# Interface substitutions in a minibinder against an ANTAR domain-containing protein

The target is an ANTAR domain-containing protein from Micromonosporaceae, and the sequence used may represent only one of its domains. Its site combines the edge of a β-sheet with neighbouring helices, against which a 74-residue minibinder is modelled. Every structure and outcome described here is computed, and none rests on a binding measurement.

Target sequence: PAAGRWPRFSAAAAEVGFAAVHALPMRLRSEVIGALNLFDTHPGALDQGKLRIGQALADVATIGLLQHRAVHRRDILTEQLQTALNSRVLIEQAKGVLAERLHVDVGEAFALLRNGARSRNRRLSDLAQAIVDGSEQLAPGTAANLSA

Starting binder: MLIAIIVPLDGKGELVAILIKLDSNGNITVDVVPITDEEKKKIKEEDGMYIFTLTDPDGDKFPVPVPKEAVKLQ

In silico complex, binder last:
């Protein structure tokens, strides 16, 4: 539907190799405060996992920008966003790995990850990294049963 | 996947692009770049949208649609 409405944009995007584009206004209450665009090179390609990650990254970026809007310090914003975005991607990836390996949904996977990090006195992003790269594993029920 | 977020940085109409590239390994590259006056002069318009041409973190140009109500180009 968007391709029919904006044929020149659609052609330009396809020319540079993007097969999927999501363009959304960013709103605060009823005010449009910006534009959010998601681009992918794979046809039909914004699967549920990519959309979840993309939305999470957009949420982090929006919050970071709103906190720094009164200050012209783009180098600091870039560094803070890089750190926050890396941590969020690791957490989302670890949730996906845990959900797949332990046959749980992503909400349950997050609870396992969070409780595992707490029980080990580790940063959530550090444990997430270890799970993603395979250096650590969580057993079913080990982290989730700590408060039961 | 490439994410482009176009927002006014302040109340004076300065625009920035937050460009986030996520590769298949989960690595993220972030750039926060100003949209220059020269880039504003080269924008195109299509049915309620401004179409900017921006450069991604790898140096490749790509079009970005922005609803006209989201930005004020003065």

In the starting model, the binder's first strand pairs with the target's sheet: binder Leu2, Ala4 and Ile6 form backbone hydrogen bonds with target Phe39, Asn37 and Ala35, respectively. The second and third strands cover the helical surface from target Ala61 to Val89, while the fourth to sixth approach target Trp6, Arg8 and Phe9. Each design makes one substitution in the incumbent, the best binder so far, and is compared with it.

## The first strand and the loop that follows

The substitution p.Val7Met is predicted to help binding. In the first strand, the original valine rests on target Met26 and Leu65. Methionine gives up Met26 but keeps Leu65 and reaches Ile33 and Thr62, which suggests that a longer, flexible nonpolar chain fills this space better. Elsewhere, binder Val64 gains contact with target Asn37, and binder Glu45 loses a backbone hydrogen bond to target Arg8. This design becomes the incumbent.

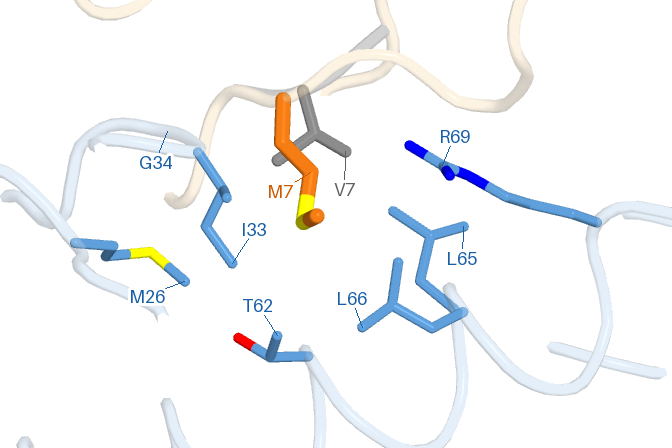
The p.Val7Met substitution, with the old side chain in gray, the new one in orange and target residues, including Met26, Ile33, Thr62 and Leu65, in blue. Here and below, any dashes link polar atoms that lie close in one sampled model; the text counts only contacts that most of the models share.

With p.Pro8Arg, the binder is a weaker predicted hit than the incumbent. Proline only grazes target Ile33, Leu65 and Arg69, and arginine finds no lasting partner. Binder Met1 and Ile20 also lose target Leu46 and Leu57, respectively. Proline may serve to constrain the end of the strand, and a positive charge near target Arg69 may be unwelcome.

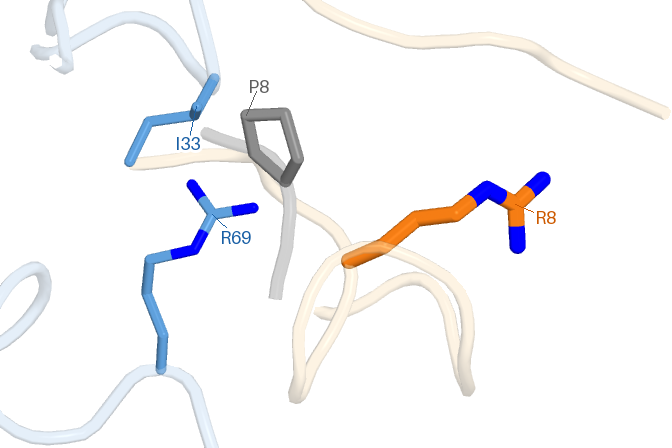
The p.Pro8Arg substitution beside target Ile33 and Arg69.

The p.Leu9Ile variant is modelled to bind much as the incumbent does, and is not retained. Both isomers lie against target Leu65 from this loop position. A backbone hydrogen bond to target Arg69 gives way to packing against that residue, and the salt bridge between binder Glu14 and target Arg74 disappears without evident cost.

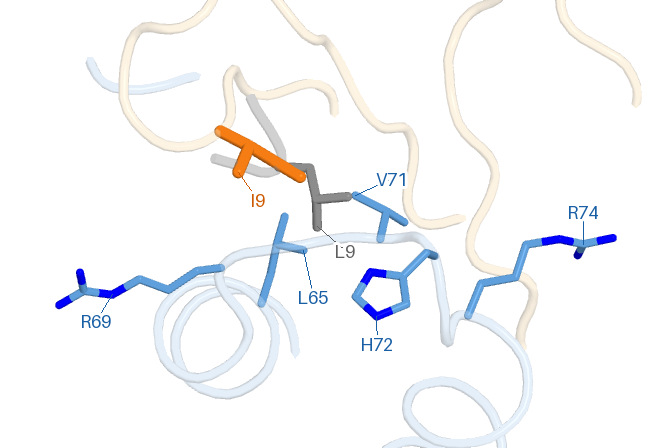
The p.Leu9Ile substitution near target Leu65, Arg69 and Arg74.

The design carrying p.Ile3Met is expected to bind more loosely than the incumbent. Methionine preserves isoleucine's contacts with target Leu38 and Leu57 and adds Gly54. However, binder Met1 parts from target Leu46 and Lys50, and binder Ile18 from target Ala61. A β-branched residue favors strand geometry, so isoleucine may position its neighbours better.

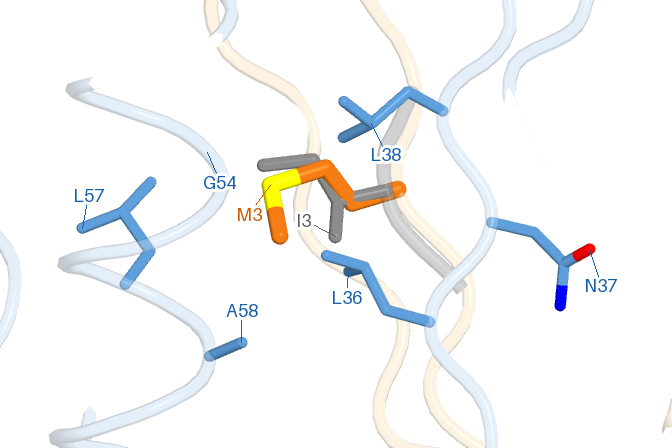
The p.Ile3Met substitution among target Leu38, Gly54 and Leu57.

In the prediction, p.Met7Ala appears to hurt binding. Methionine's packing against target Ile33, Thr62 and Leu65 dwindles to glancing contact with Ile33, Gly34 and Leu65. Binder Met1 and Ile5 also lose contacts, which gains at Leu9 and Val64 seemingly fail to offset. Together with the valine comparison, this implies that the position rewards nonpolar reach, and Met7 stays.

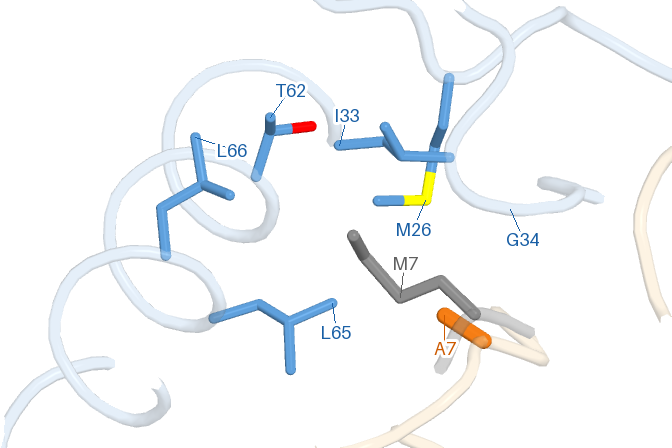
The p.Met7Ala substitution facing target Ile33, Gly34, Thr62 and Leu65.

## The second strand and the edges of the site

The binder with p.Leu22Ile emerges as a stronger predicted hit and replaces the incumbent. In the second strand, leucine brushes target Ile53 and Val89, whereas isoleucine brushes only Ile53. Elsewhere, binder Glu14 loses its salt bridge to target Arg74, and binder Ile28 and Val30 lose target Leu85 and Thr78, respectively. The contacts do not explain the gain, although isoleucine's preference for strands might contribute.

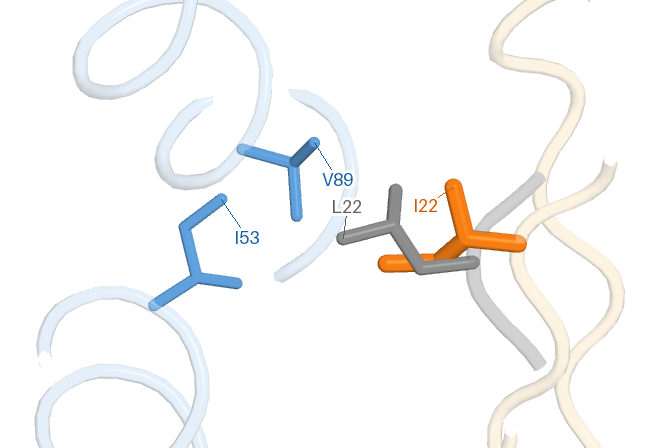
The p.Leu22Ile substitution near target Ile53 and Val89.

The p.Met1Tyr variant is predicted to be a far weaker binder than the incumbent. Methionine, at the start of the first strand, lies against target Leu46 and Lys50. With tyrosine, the complex cannot be modelled with confidence, so no new contacts can be assigned. A broad, rigid ring may not fit where a slender chain does.

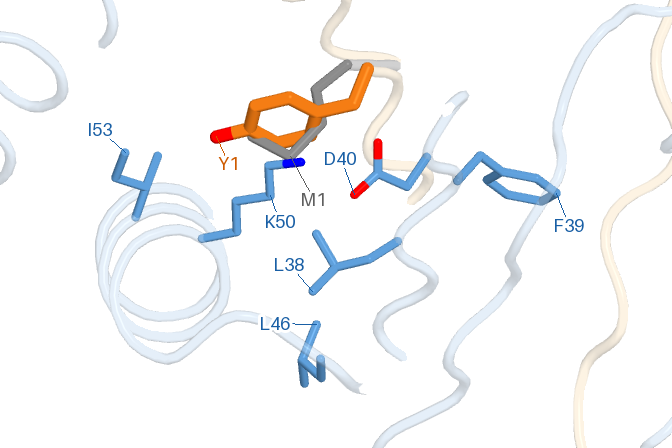
The p.Met1Tyr substitution with target Leu38, Phe39, Leu46 and Lys50.

Modelling suggests that p.Ala70Lys loosens binding. Both residues contact target Gly34 from the binder's C-terminal loop, so the long, charged chain gains no partner. Binder Met1, Ile28 and Val30 make new contacts, but Met1 loses target Leu46, Leu2 loses target Phe39 and Pro67 loses target Pro25. Alanine may allow a closer approach to the target's sheet.

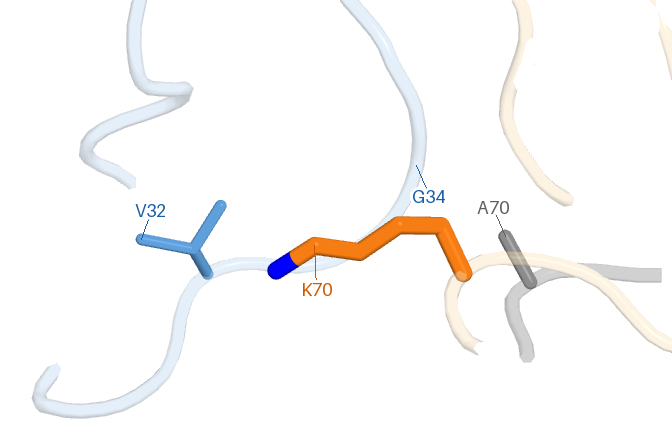
The p.Ala70Lys substitution beside target Val32 and Gly34, with the old binder superposed on the new pose.

The substitution p.Ile18Pro seems, by computation, to harm binding severely. Isoleucine in the second strand contacts target Ala61, whereas the proline design yields no reliable binding mode. Proline lacks an amide hydrogen and restricts the backbone, so it probably disrupts the binder's own sheet.

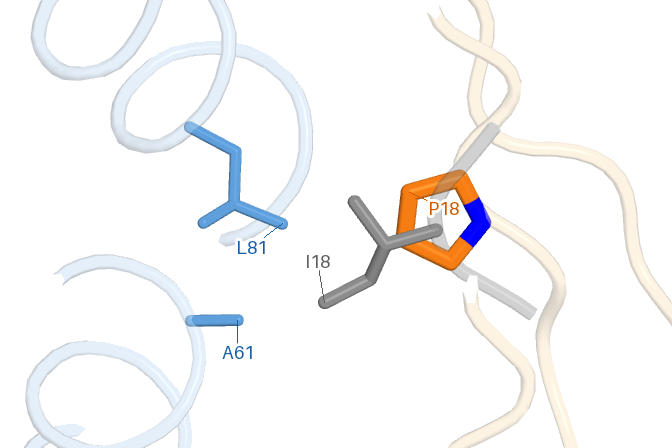
The p.Ile18Pro substitution opposite target Ala61 and Leu81.

## The sixth strand and the C-terminal loop

With p.Glu69Ala, the predicted hit is weaker than the incumbent. The loop glutamate rests against target Val32, which alanine scarcely reaches, and binder Pro67 loses target Pro25 and Ala35. Since glutamate forms no salt bridge with the target here, its value may lie in the packing of its methylene groups and in supporting the loop.

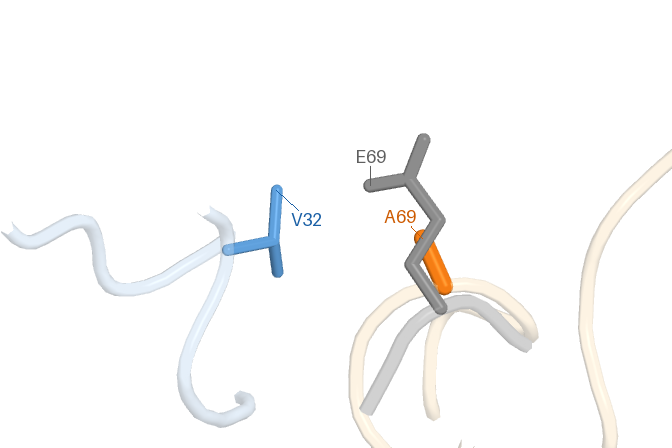
The p.Glu69Ala substitution next to target Val32.

The p.Pro65Leu variant is predicted to be a far stronger binder and becomes the incumbent. In the sixth strand, proline contacts target Phe9 and Asn37. Leucine keeps Phe9 and the backbone hydrogen bond to Asn37, and extends to Trp6 and Ala23, plausibly filling a hydrophobic recess that proline leaves open. Binder Val32 also gains target Arg74 and Leu77, and binder Ile51 gains target Arg8. The advantage survives the loss of contacts between binder Phe62 and target Phe18 and Phe39, and of a backbone hydrogen bond between binder Asp47 and target Trp6.

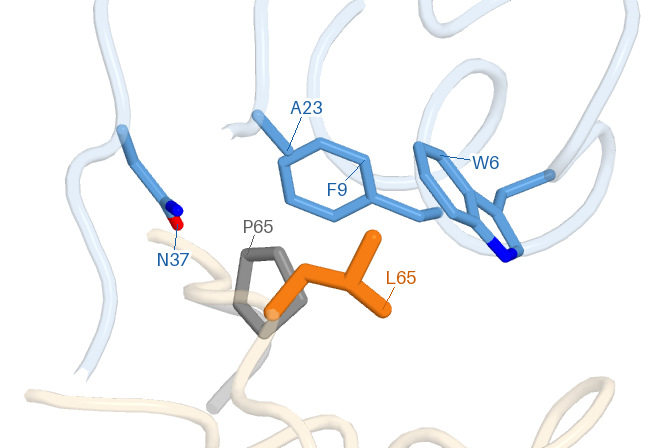
The p.Pro65Leu substitution among target Trp6, Phe9, Ala23 and Asn37.

## The third strand and the N-terminal region

The design with p.Gly11Asp is expected to bind on a par with the incumbent. Neither residue makes persistent contact with the target from this loop, so the added charge presumably faces solvent. Glycine is kept.

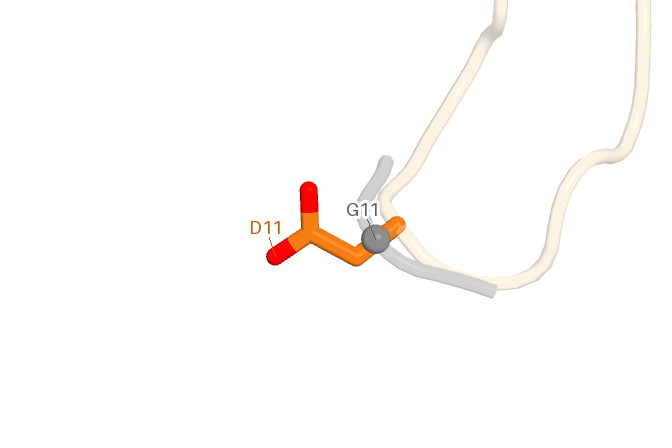
The p.Gly11Asp substitution, with no target residue close enough to be drawn.

Likewise, p.Gly26Asp seems not to matter for predicted binding. This third-strand position has no stable target partner as either glycine or aspartate, and the incumbent stands.

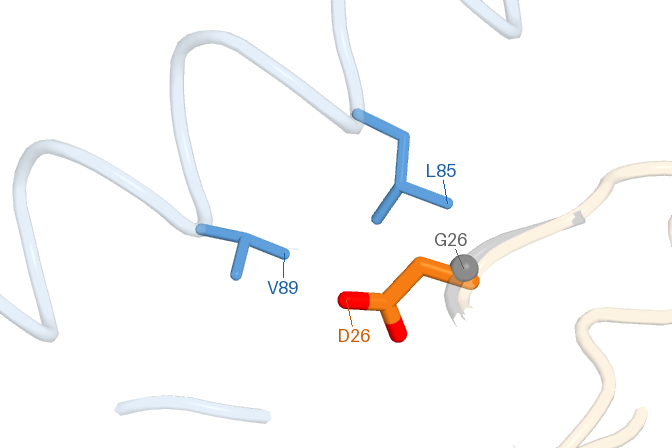
The p.Gly26Asp substitution with target Leu85 and Val89, the old binder being superposed on the new pose.

The binder bearing p.Val32Ile is a comparable hit in the model. Valine in the third strand contacts target Arg74, Leu77 and Thr78, while isoleucine packs only against Leu77 and forms a backbone hydrogen bond to Arg74. Binder Ile18 loses target Leu81, and binder Pro34 loses target Arg74. The extra carbon appears to rearrange contacts without net benefit, and valine remains.

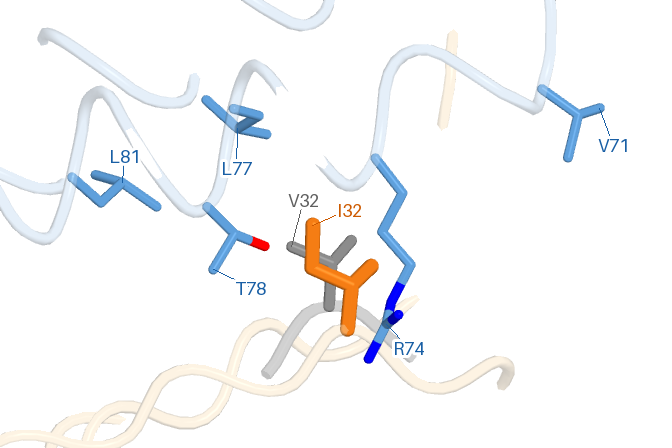
The p.Val32Ile substitution against target Arg74, Leu77, Thr78 and Leu81.

The p.Pro34Glu variant is no different from the incumbent in predicted binding, and is not adopted. Further along the third strand, proline lies against target Arg74. Glutamate only skims that residue and forms no salt bridge, despite its complementary charge, while binder Glu46 gains contact with target Pro7. Proximity to an arginine thus does not guarantee an ion pair.

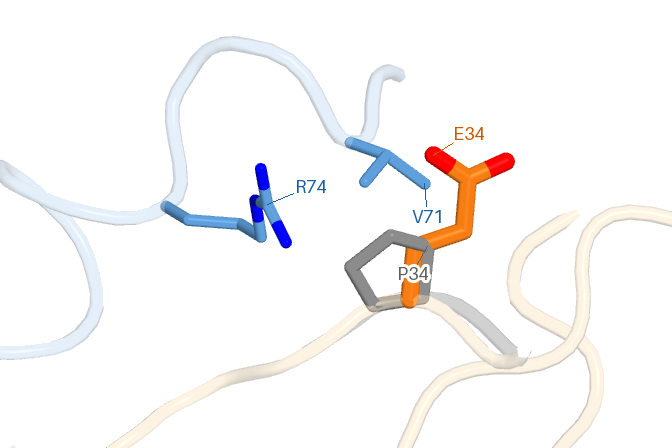
The p.Pro34Glu substitution near target Val71 and Arg74.

The design containing p.Met1Leu is computed to bind less tightly than the incumbent. Leucine keeps methionine's contact with target Lys50 but loses Leu46, and a new contact between binder Glu46 and target Pro7 apparently does not compensate. Since tyrosine also fares poorly, spanning both residues may require a long, unbranched chain.

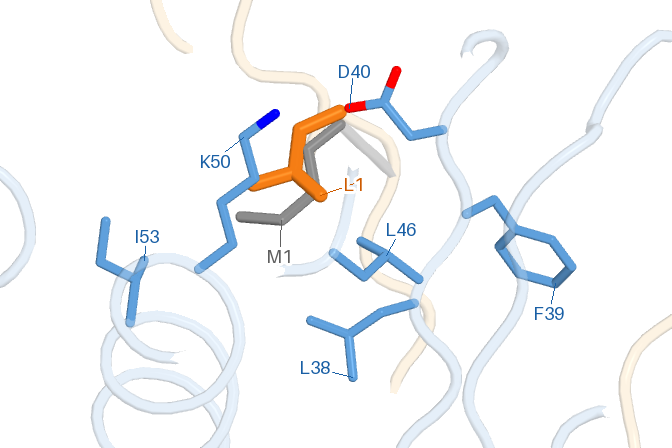
The p.Met1Leu substitution with target Leu38, Leu46, Lys50 and Ile53.

## The complete interface

The best design overall is p.Val7Met/p.Leu22Ile/p.Pro65Leu. Its interface is modelled with confidence, and its predicted binding is far better than that of the starting binder, with p.Pro65Leu providing the largest step.

Final binder: MLIAIIMPLDGKGELVAILIKIDSNGNITVDVVPITDEEKKKIKEEDGMYIFTLTDPDGDKFPVLVPKEAVKLQ

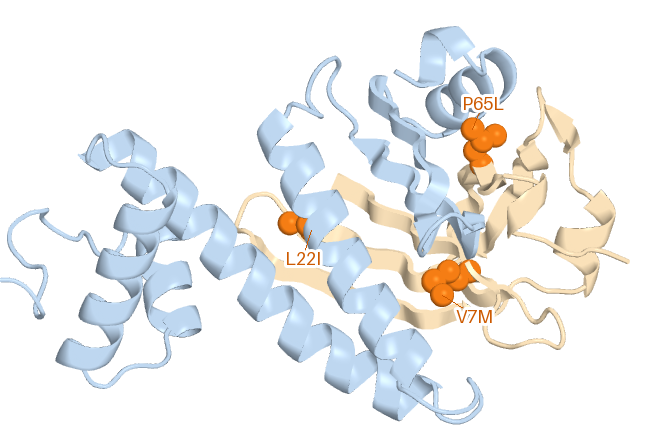
The final complex, with the target in pale blue, the binder in pale orange and the side chains that differ from the start as orange spheres.

The predictions favor a binder that pairs its first strand with the target's sheet and surrounds that pairing with well-fitted nonpolar side chains. Binder position 65 prefers leucine, reaching target Trp6, Phe9 and Ala23, and position 7 prefers methionine, reaching target Ile33, Thr62 and Leu65. Binder Met1 suits the space by target Leu46 and Lys50, and isoleucine suits strand positions 3, 18 and 22, perhaps partly through its effect on the binder's own sheet. Binder Ile28, Val30 and Val32 cover the target helix spanning Arg74 to Val89, and binder Glu46 hydrogen-bonds to the backbone of target Arg8 and Phe9, although of these four only Val32 is varied.

The models disfavor proline at binder position 18, tyrosine or leucine at 1, methionine at 3, alanine at 7 or 69, and long cationic side chains at 8 or 70. Acidic residues at 11, 26 and 34 and isoleucine at 9 and 32 are tolerated, but bring no predicted advantage.